Side-chain changes in a nanobody against Lon protease

The target is an ATP-dependent Lon protease from Rhodobacterales, possibly a single domain of it.

Target sequence: MKLSPIDRAWFDKVLRAIAAAEAGPSEADLAQAPVLSDWKAAISPGGHMMLWGEVTDHPLLGNASIHTSQLIAIDPESGWARTASRWYRLGRSIDALEAELAESMNGKAKLAGSVQFALPGFANIDDPELLQKLLATYIARVREIDAADCSASTEEE

Starting nanobody: EVQLVESGGGLVQTGGSLRLSCTASGSMSIFAILGWYRQVPGTQYELVAGINRFGATKYEDSVKGRFTISRDNAKNTLYLQMNSLKPEDTGMYYCAGFNRSLKDVSWGQGTQVTVSS

The two are predicted to dock like this:
């Protein structure tokens, strides 16, 4: 299988992000990383896994509402995520915000029967174990395609 | 402090439509969550719909598919489009804005919606 130059460049970027995630972030990586808060993992309309949320100190965007590039790895317990493009420090998740909202309104408003926050056209990924399995599957597929491309290039030498 | 003012309520027949507006006296960007709540006489407040700064939405099950929350940051206005109205939608509708901590909330004065048979 041969990749176009544009596809090759994307795969190289993703492979670098995979290697970074496997090594884990350094203190310097996290010190430079923007903070993503009120975040949720989701599948975009294009079928890519990503985070949506509120970013602060983004090097290009400042403070904004965003959805990230392709998610590569996430470790909520350690408080970081890696996308194809960069590290993020993780603040409060949207699930935690929903719980805080429910607590804040306890006894004041009926919240039964409300659905969770969702970005139109996106499918939230609620199960952390499913998320990790999907990420592992994506990484395995990237490596399979990379290996096939490299074999084709070697045969042409 | 940011004040919220609702408008657009009124009397409408079953199956009709109304669009509620909530205008802020300052930037709505200070709110992490904006929402519409309603109070049916003799009951607690009920969350109708919410929207965060990114545009992610949530709806009470009985209104999903009939109501649409949206915001226009340039006009500092939150909207609730209410279609296929039913008598059980009757109540006082309030706009609410929650800061990031969710402990400070701004409420509007409310606008009455009455749906007749």
């Amino acid at each position: 299988m041969k990749l176009s130059p544009i596809d090759r460049a994307w795969f190289d970027k993703v492979l670098r992000a995979i290697a970074a995630a496997e090594a884990g972030p350094s203190e310097a990586d996290l010190a430079q990383a923007p903070v993503l808060s009120d975040w949720k993992a989701a599948i975009s309309p294009g079928g890519h896994m990503m985070l949506w949320g509120e970013v602060t100190d983004h090097p290009l965007l400042g403070n904004a509402s965003i959805h990230t590039s392709q998610l590569i790895a996430i470790d909520p317990e350690s408080g970081w995520a890696r996308t194809a493009s960069r590290w993020y420090r993780l603040g409060r998740s949207i699930d935690a915000l929903e719980a805080e909202l429910a607590e804040s309104m306890n006894g004041k408003a009926k919240l039964a029967g409300s659905v969770q926050f969702a970005l139109p056209g996106f499918a939230n990924i609620d199960d952390p174990e499913l998320l990790q399995k999907l990420l592992a599957t994506y990484i395995a597929r990237v490596r399979e395609i990379d290996a096939a491309d490299c074999s084709a290039s070697t045969e042409e030498e | 402090e940011v004040q919220l003012v609702e408008s657009g309520g009124g009397l409408v027949q079953t199956g009709g439509s109304l669009r509620l507006s909530c205008t802020a006296s300052g930037s709505m960007s200070i709110f992490a969550i904006l929402g519409w709540y309603r109070q049916v006489p003799g009951t607690q407040y009920e969350l109708v719909a919410g929207i965060n700064r990114f545009g992610a939405t949530k709806y009470e099950d009985s209104v999903k598919g009939r109501f649409t929350i949206s915001r226009d940051n340039a006009k500092n206005t939150l909207y609730l489009q209410m279609n296929s109205l039913k008598p059980e939608d009757t109540g006082m509708y309030y706009c609410a804005g929650f800061n990031r901590s969710l402990k400070d909330v701004s409420w509007g004065q409310g606008t009455q919606v009455t749906v007749s048979s």

All structures and binding outcomes here come from computation, and none has been measured. Numbering is sequential along each chain, without an antibody scheme.

The nanobody's CDR2 lies against target Trp52 and the loop from Val115 to Leu119. Its CDR3 rests on the target helix bearing Leu97, Leu101 and Met105, while framework Tyr45 and Leu47 form backbone hydrogen bonds with target Lys110. Each candidate is compared with the parent, the best design so far.

1. F54R replaces a CDR2 phenylalanine that packs against target Trp52, Ser65, Ile66, His67 and Leu119. Predicted binding is essentially unchanged, and the parent stays. Arginine loses the Trp52 contact but hydrogen-bonds to His67, perhaps an even trade.

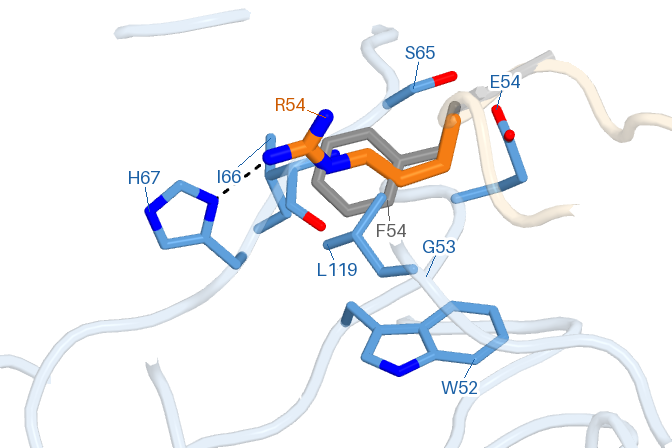
F54R near target Trp52, Ser65 and His67, with the old side chain gray, the new one orange and target residues blue. Dashes in these pictures mark polar contacts in a single prediction; a bond that most other predictions lack is treated as absent in the text.

2. G50V adds a branched side chain to CDR2, where glycine only grazes target Phe117. The substitution is predicted to be harmful and is dropped. No reliable pose emerges, but valine may crowd a spot that glycine leaves open.

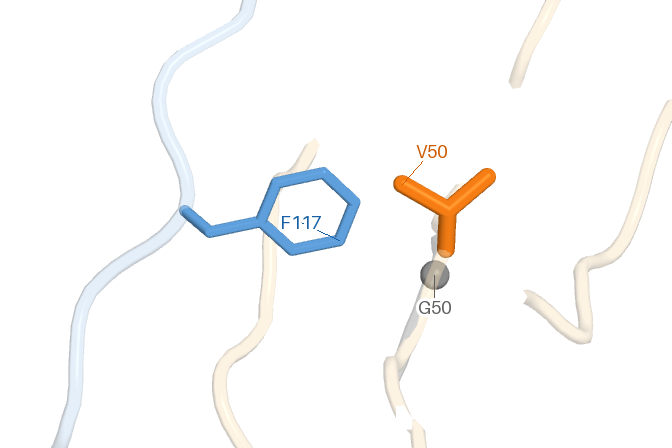
G50V beside target Phe117.

3. K58R+S101G alters two loops. In CDR2, Lys58 forms a salt bridge with target Glu98 and packs against Val115 and Phe117; in CDR3, Ser101 just brushes target Glu100. Predicted binding is much weaker, so neither is kept. The pose is uncertain, and the loss cannot be assigned to either substitution.

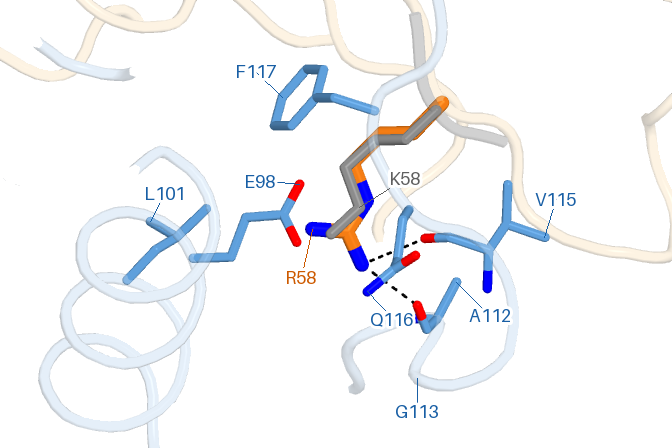
K58R with target Glu98, Val115 and Phe117.

4. F54T+A56L shrinks the binder's Phe54, which lies on target Trp52 and Leu119, and enlarges Ala56, nestled among target Trp52, Phe117, Ala118 and Leu119. The pair is expected to hurt badly and is discarded. There is no dependable pose, though alanine's close surroundings suggest leucine may not fit.

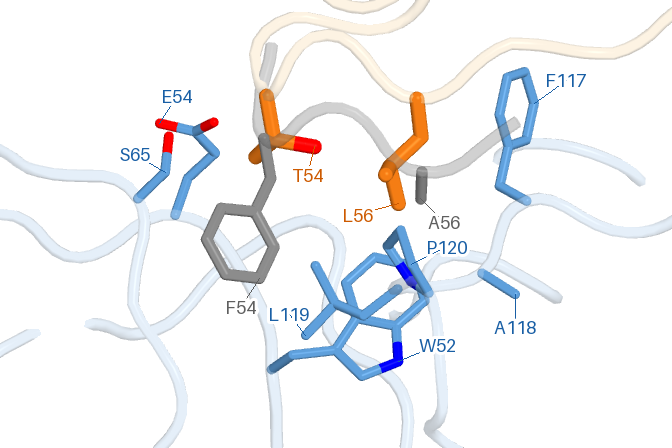
F54T+A56L among target Trp52, Glu54, Phe117 and Leu119.

5. F54T+T57S makes the same replacement of Phe54 and trims Thr57, whose backbone hydrogen-bonds to that of target Ala118. Predicted binding is improved, and this becomes the parent. Thr54 still touches target Trp52, Ser65 and Leu119 and adds hydrogen bonds to Glu54 and the Gly53 backbone, while Ser57 keeps the Ala118 bond. A small polar residue may suit this target strand, although neither substitution is tested alone. The result also points to A56L as the previous candidate's problem.

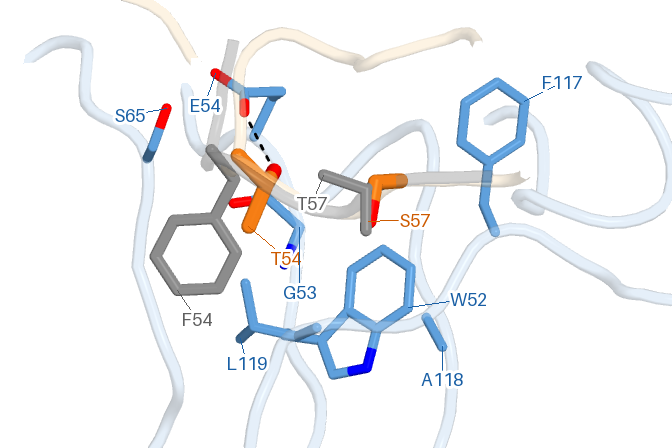
F54T+T57S with target Gly53, Glu54 and Ala118.

6. N52F puts an aromatic ring in CDR2, where asparagine lightly touches target Asp38, Trp52, Ile94 and Phe117. The predicted effect is strongly negative, and the parent stands. Phenylalanine packs against target Asp38, Glu54, Ile94 and Phe117, but binder Arg53 loses a backbone hydrogen bond to target Ser65, and Thr54 leaves target Trp52. The rigid ring probably displaces its neighbors.

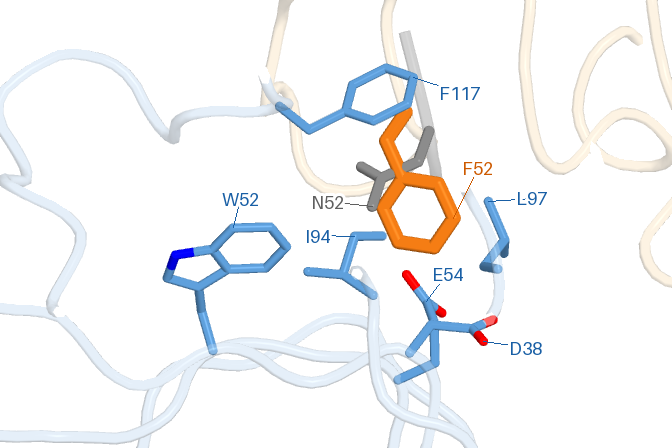
N52F among target Asp38, Trp52, Ile94 and Phe117.

7. S101M lengthens the CDR3 serine that skims target Glu100. It is predicted to be helpful and is carried forward. Methionine makes no lasting target contact, so the contacts give no direct explanation. The loop may settle differently, since binder Phe98 gains packing on target Leu97 and Glu100 while losing Met105.

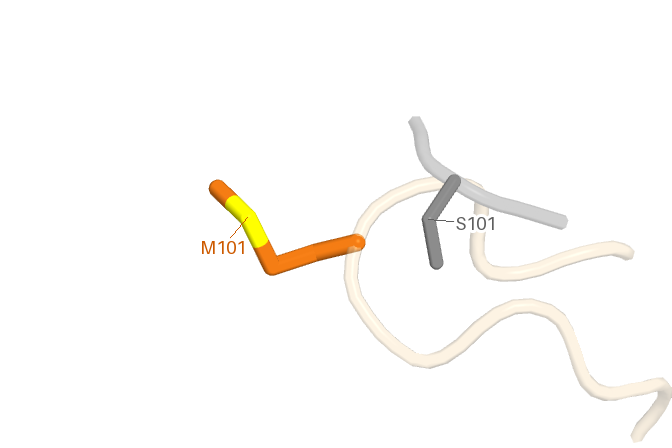
S101M, with no target residue close enough to be drawn.

8. F98V removes the CDR3 ring that now lies across target Leu97, Glu100, Leu101 and Ser104. Predicted binding is sharply reduced, so phenylalanine stays. The variant cannot be placed with confidence; valine is probably too short to cover this stretch of helix.

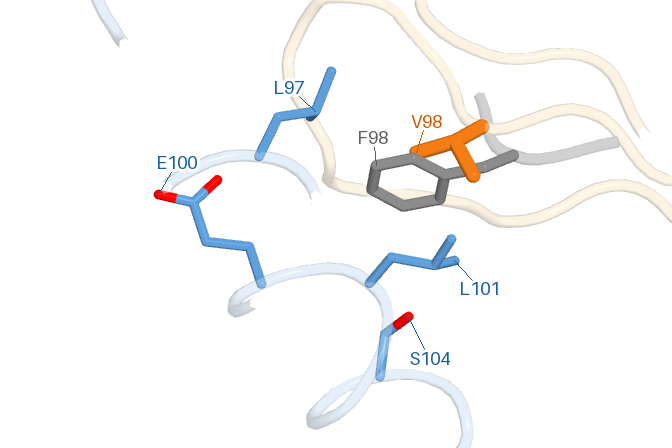
F98V facing target Leu97, Glu100, Leu101 and Ser104.

9. G50R introduces a long, charged side chain at the glycine just touching target Phe117. The substitution is predicted to be very harmful and is rejected. Arginine reaches target Leu101 and Phe117, but binder Arg100 loses its salt bridge with target Glu100. As with valine, added bulk may disturb the fit, here with a charge among nonpolar groups too.

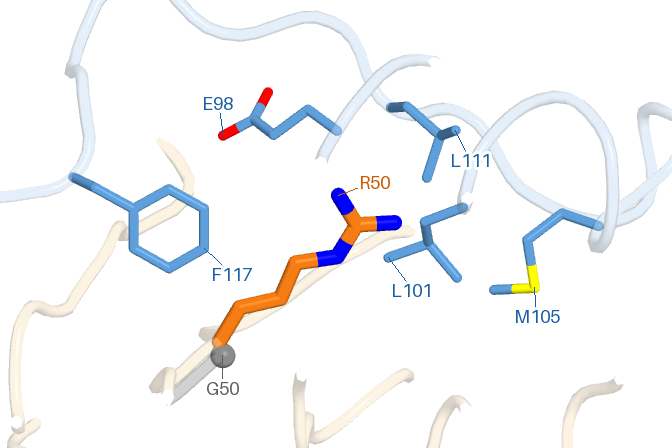
G50R near target Leu101 and Phe117.

10. N52W+A56L enlarges both Asn52, in light contact with target Trp52, Ile94 and Phe117, and Ala56, packed against target Trp52 and Phe117 through Leu119. Predicted binding is far weaker, and the parent is retained. No trustworthy pose is found. Earlier candidates make both substitutions suspect, and either could overfill the site.

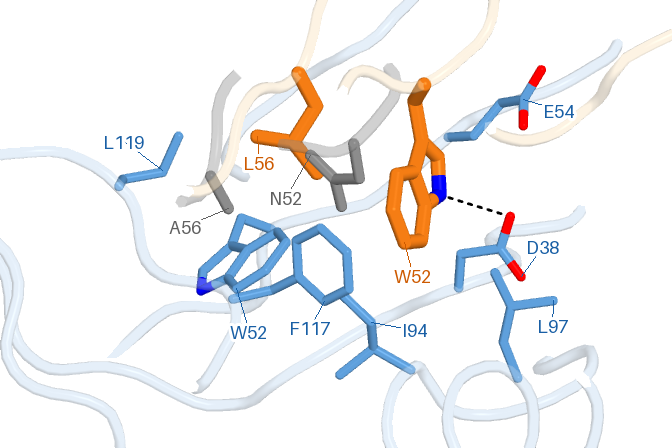
N52W+A56L with target Trp52, Ile94, Phe117 and Leu119.

11. A56K changes only the alanine enclosed by target Trp52, Phe117, Ala118 and Leu119. It is expected to hurt considerably and is not kept. The binding geometry is unresolved, but a long, charged side chain seems ill suited to a snug, nonpolar niche.

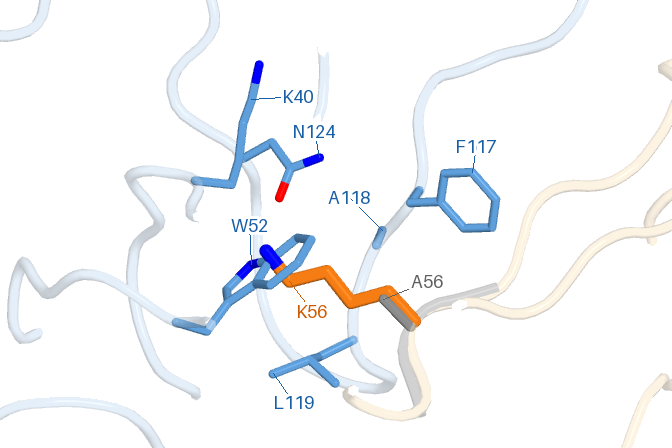
A56K laid onto the parent's pose, near target Trp52, Phe117 and Leu119.

12. S57T+R100Y restores threonine at the backbone link to target Ala118 and replaces CDR3 Arg100. That arginine forms salt bridges with target Asp38 and Glu100 and packs on Leu97, but sits near the like-charged Arg92. The predicted effect is positive, giving a new parent. Thr57 preserves the backbone bond, and Tyr100 packs against target Arg92, Leu97 and Glu100. Ring packing and relief from repulsion may offset the lost salt bridges, though threonine could also contribute.

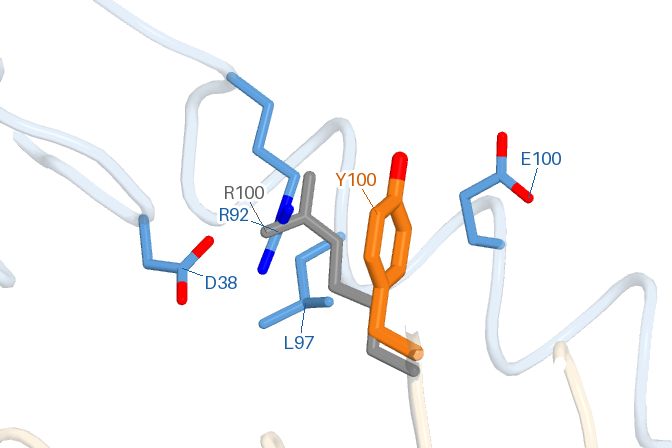
R100Y among target Asp38, Arg92, Leu97 and Glu100.

13. A56H places an imidazole ring where alanine meets target Trp52 and Phe117 through Leu119. Predicted binding is greatly reduced, and alanine remains. Again no convincing pose forms. Leucine, lysine and histidine differ chemically but all exceed alanine in size, which suggests that space is the limit.

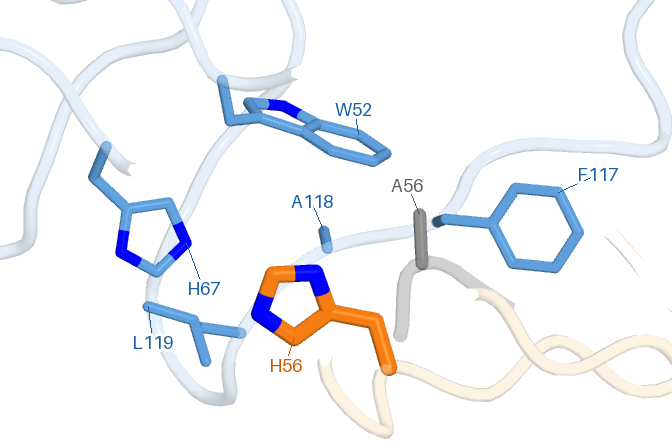
A56H with target Trp52, Phe117, Ala118 and Leu119.

14. G50Y substitutes tyrosine for the glycine at the edge of target Phe117. The predicted effect is markedly negative, so the parent holds. Tyrosine packs against target Leu101 and Phe117, while framework Gln44 and Tyr45 lose packing on target Lys110 and Lys108, respectively. Valine, arginine and tyrosine all fare worse than glycine, plausibly because their bulk shifts how the nanobody sits.

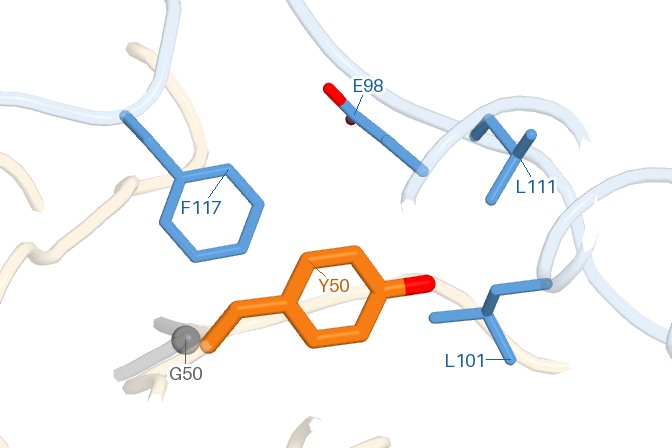
G50Y beside target Leu101 and Phe117.

15. N52L+Y100R replaces Asn52, now packing on target Ile94, and returns Tyr100, which lies against target Arg92, Leu97 and Glu100, to arginine. Predicted binding is stronger, and both are kept. Leu52 contacts target Trp52, Ile94 and Phe117, and Arg100 regains both salt bridges, though it is still near Arg92. Leucine may fill this hydrophobic patch without the crowding of an aromatic ring, but the two contributions cannot be separated.

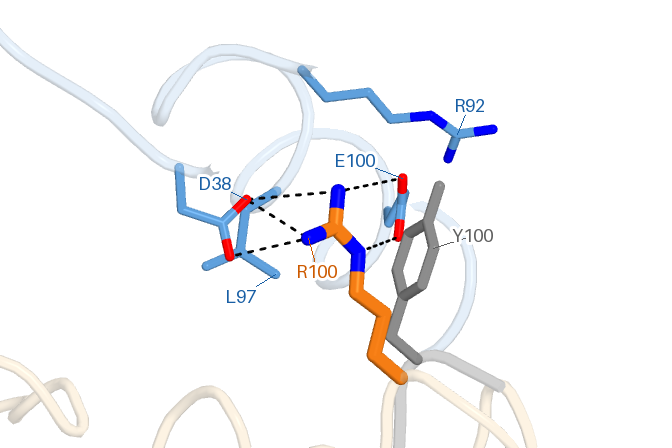
Y100R with target Asp38, Arg92, Leu97 and Glu100.

This last candidate is the best overall. It differs from the start by N52L+F54T+S101M, and its predicted binding is much stronger, with a confidently modelled interface.

Final nanobody: EVQLVESGGGLVQTGGSLRLSCTASGSMSIFAILGWYRQVPGTQYELVAGILRTGATKYEDSVKGRFTISRDNAKNTLYLQMNSLKPEDTGMYYCAGFNRMLKDVSWGQGTQVTVSS

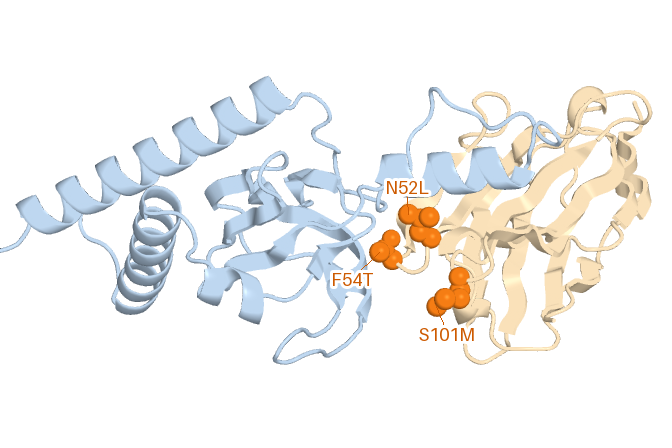
The final complex, with the target pale blue, the binder pale orange and side chains that differ from the start as orange spheres.

Against this target, the predictions favor a closely fitted CDR2: glycine at binder position 50, alanine at 56, and probably leucine at 52 and a small polar threonine at 54. Lys58 pairs with target Glu98, while backbone bonds from Thr57 and framework Tyr45 and Leu47 hold target Ala118 and Lys110. In CDR3, they favor the Phe98 ring on the helix and methionine at 101, apparently acting indirectly. Both arginine and tyrosine at 100 appear in improved designs. They argue against larger residues at 50 or 56, aromatic rings at 52, and shrinking Phe98, even when a bulkier substitution adds contacts of its own.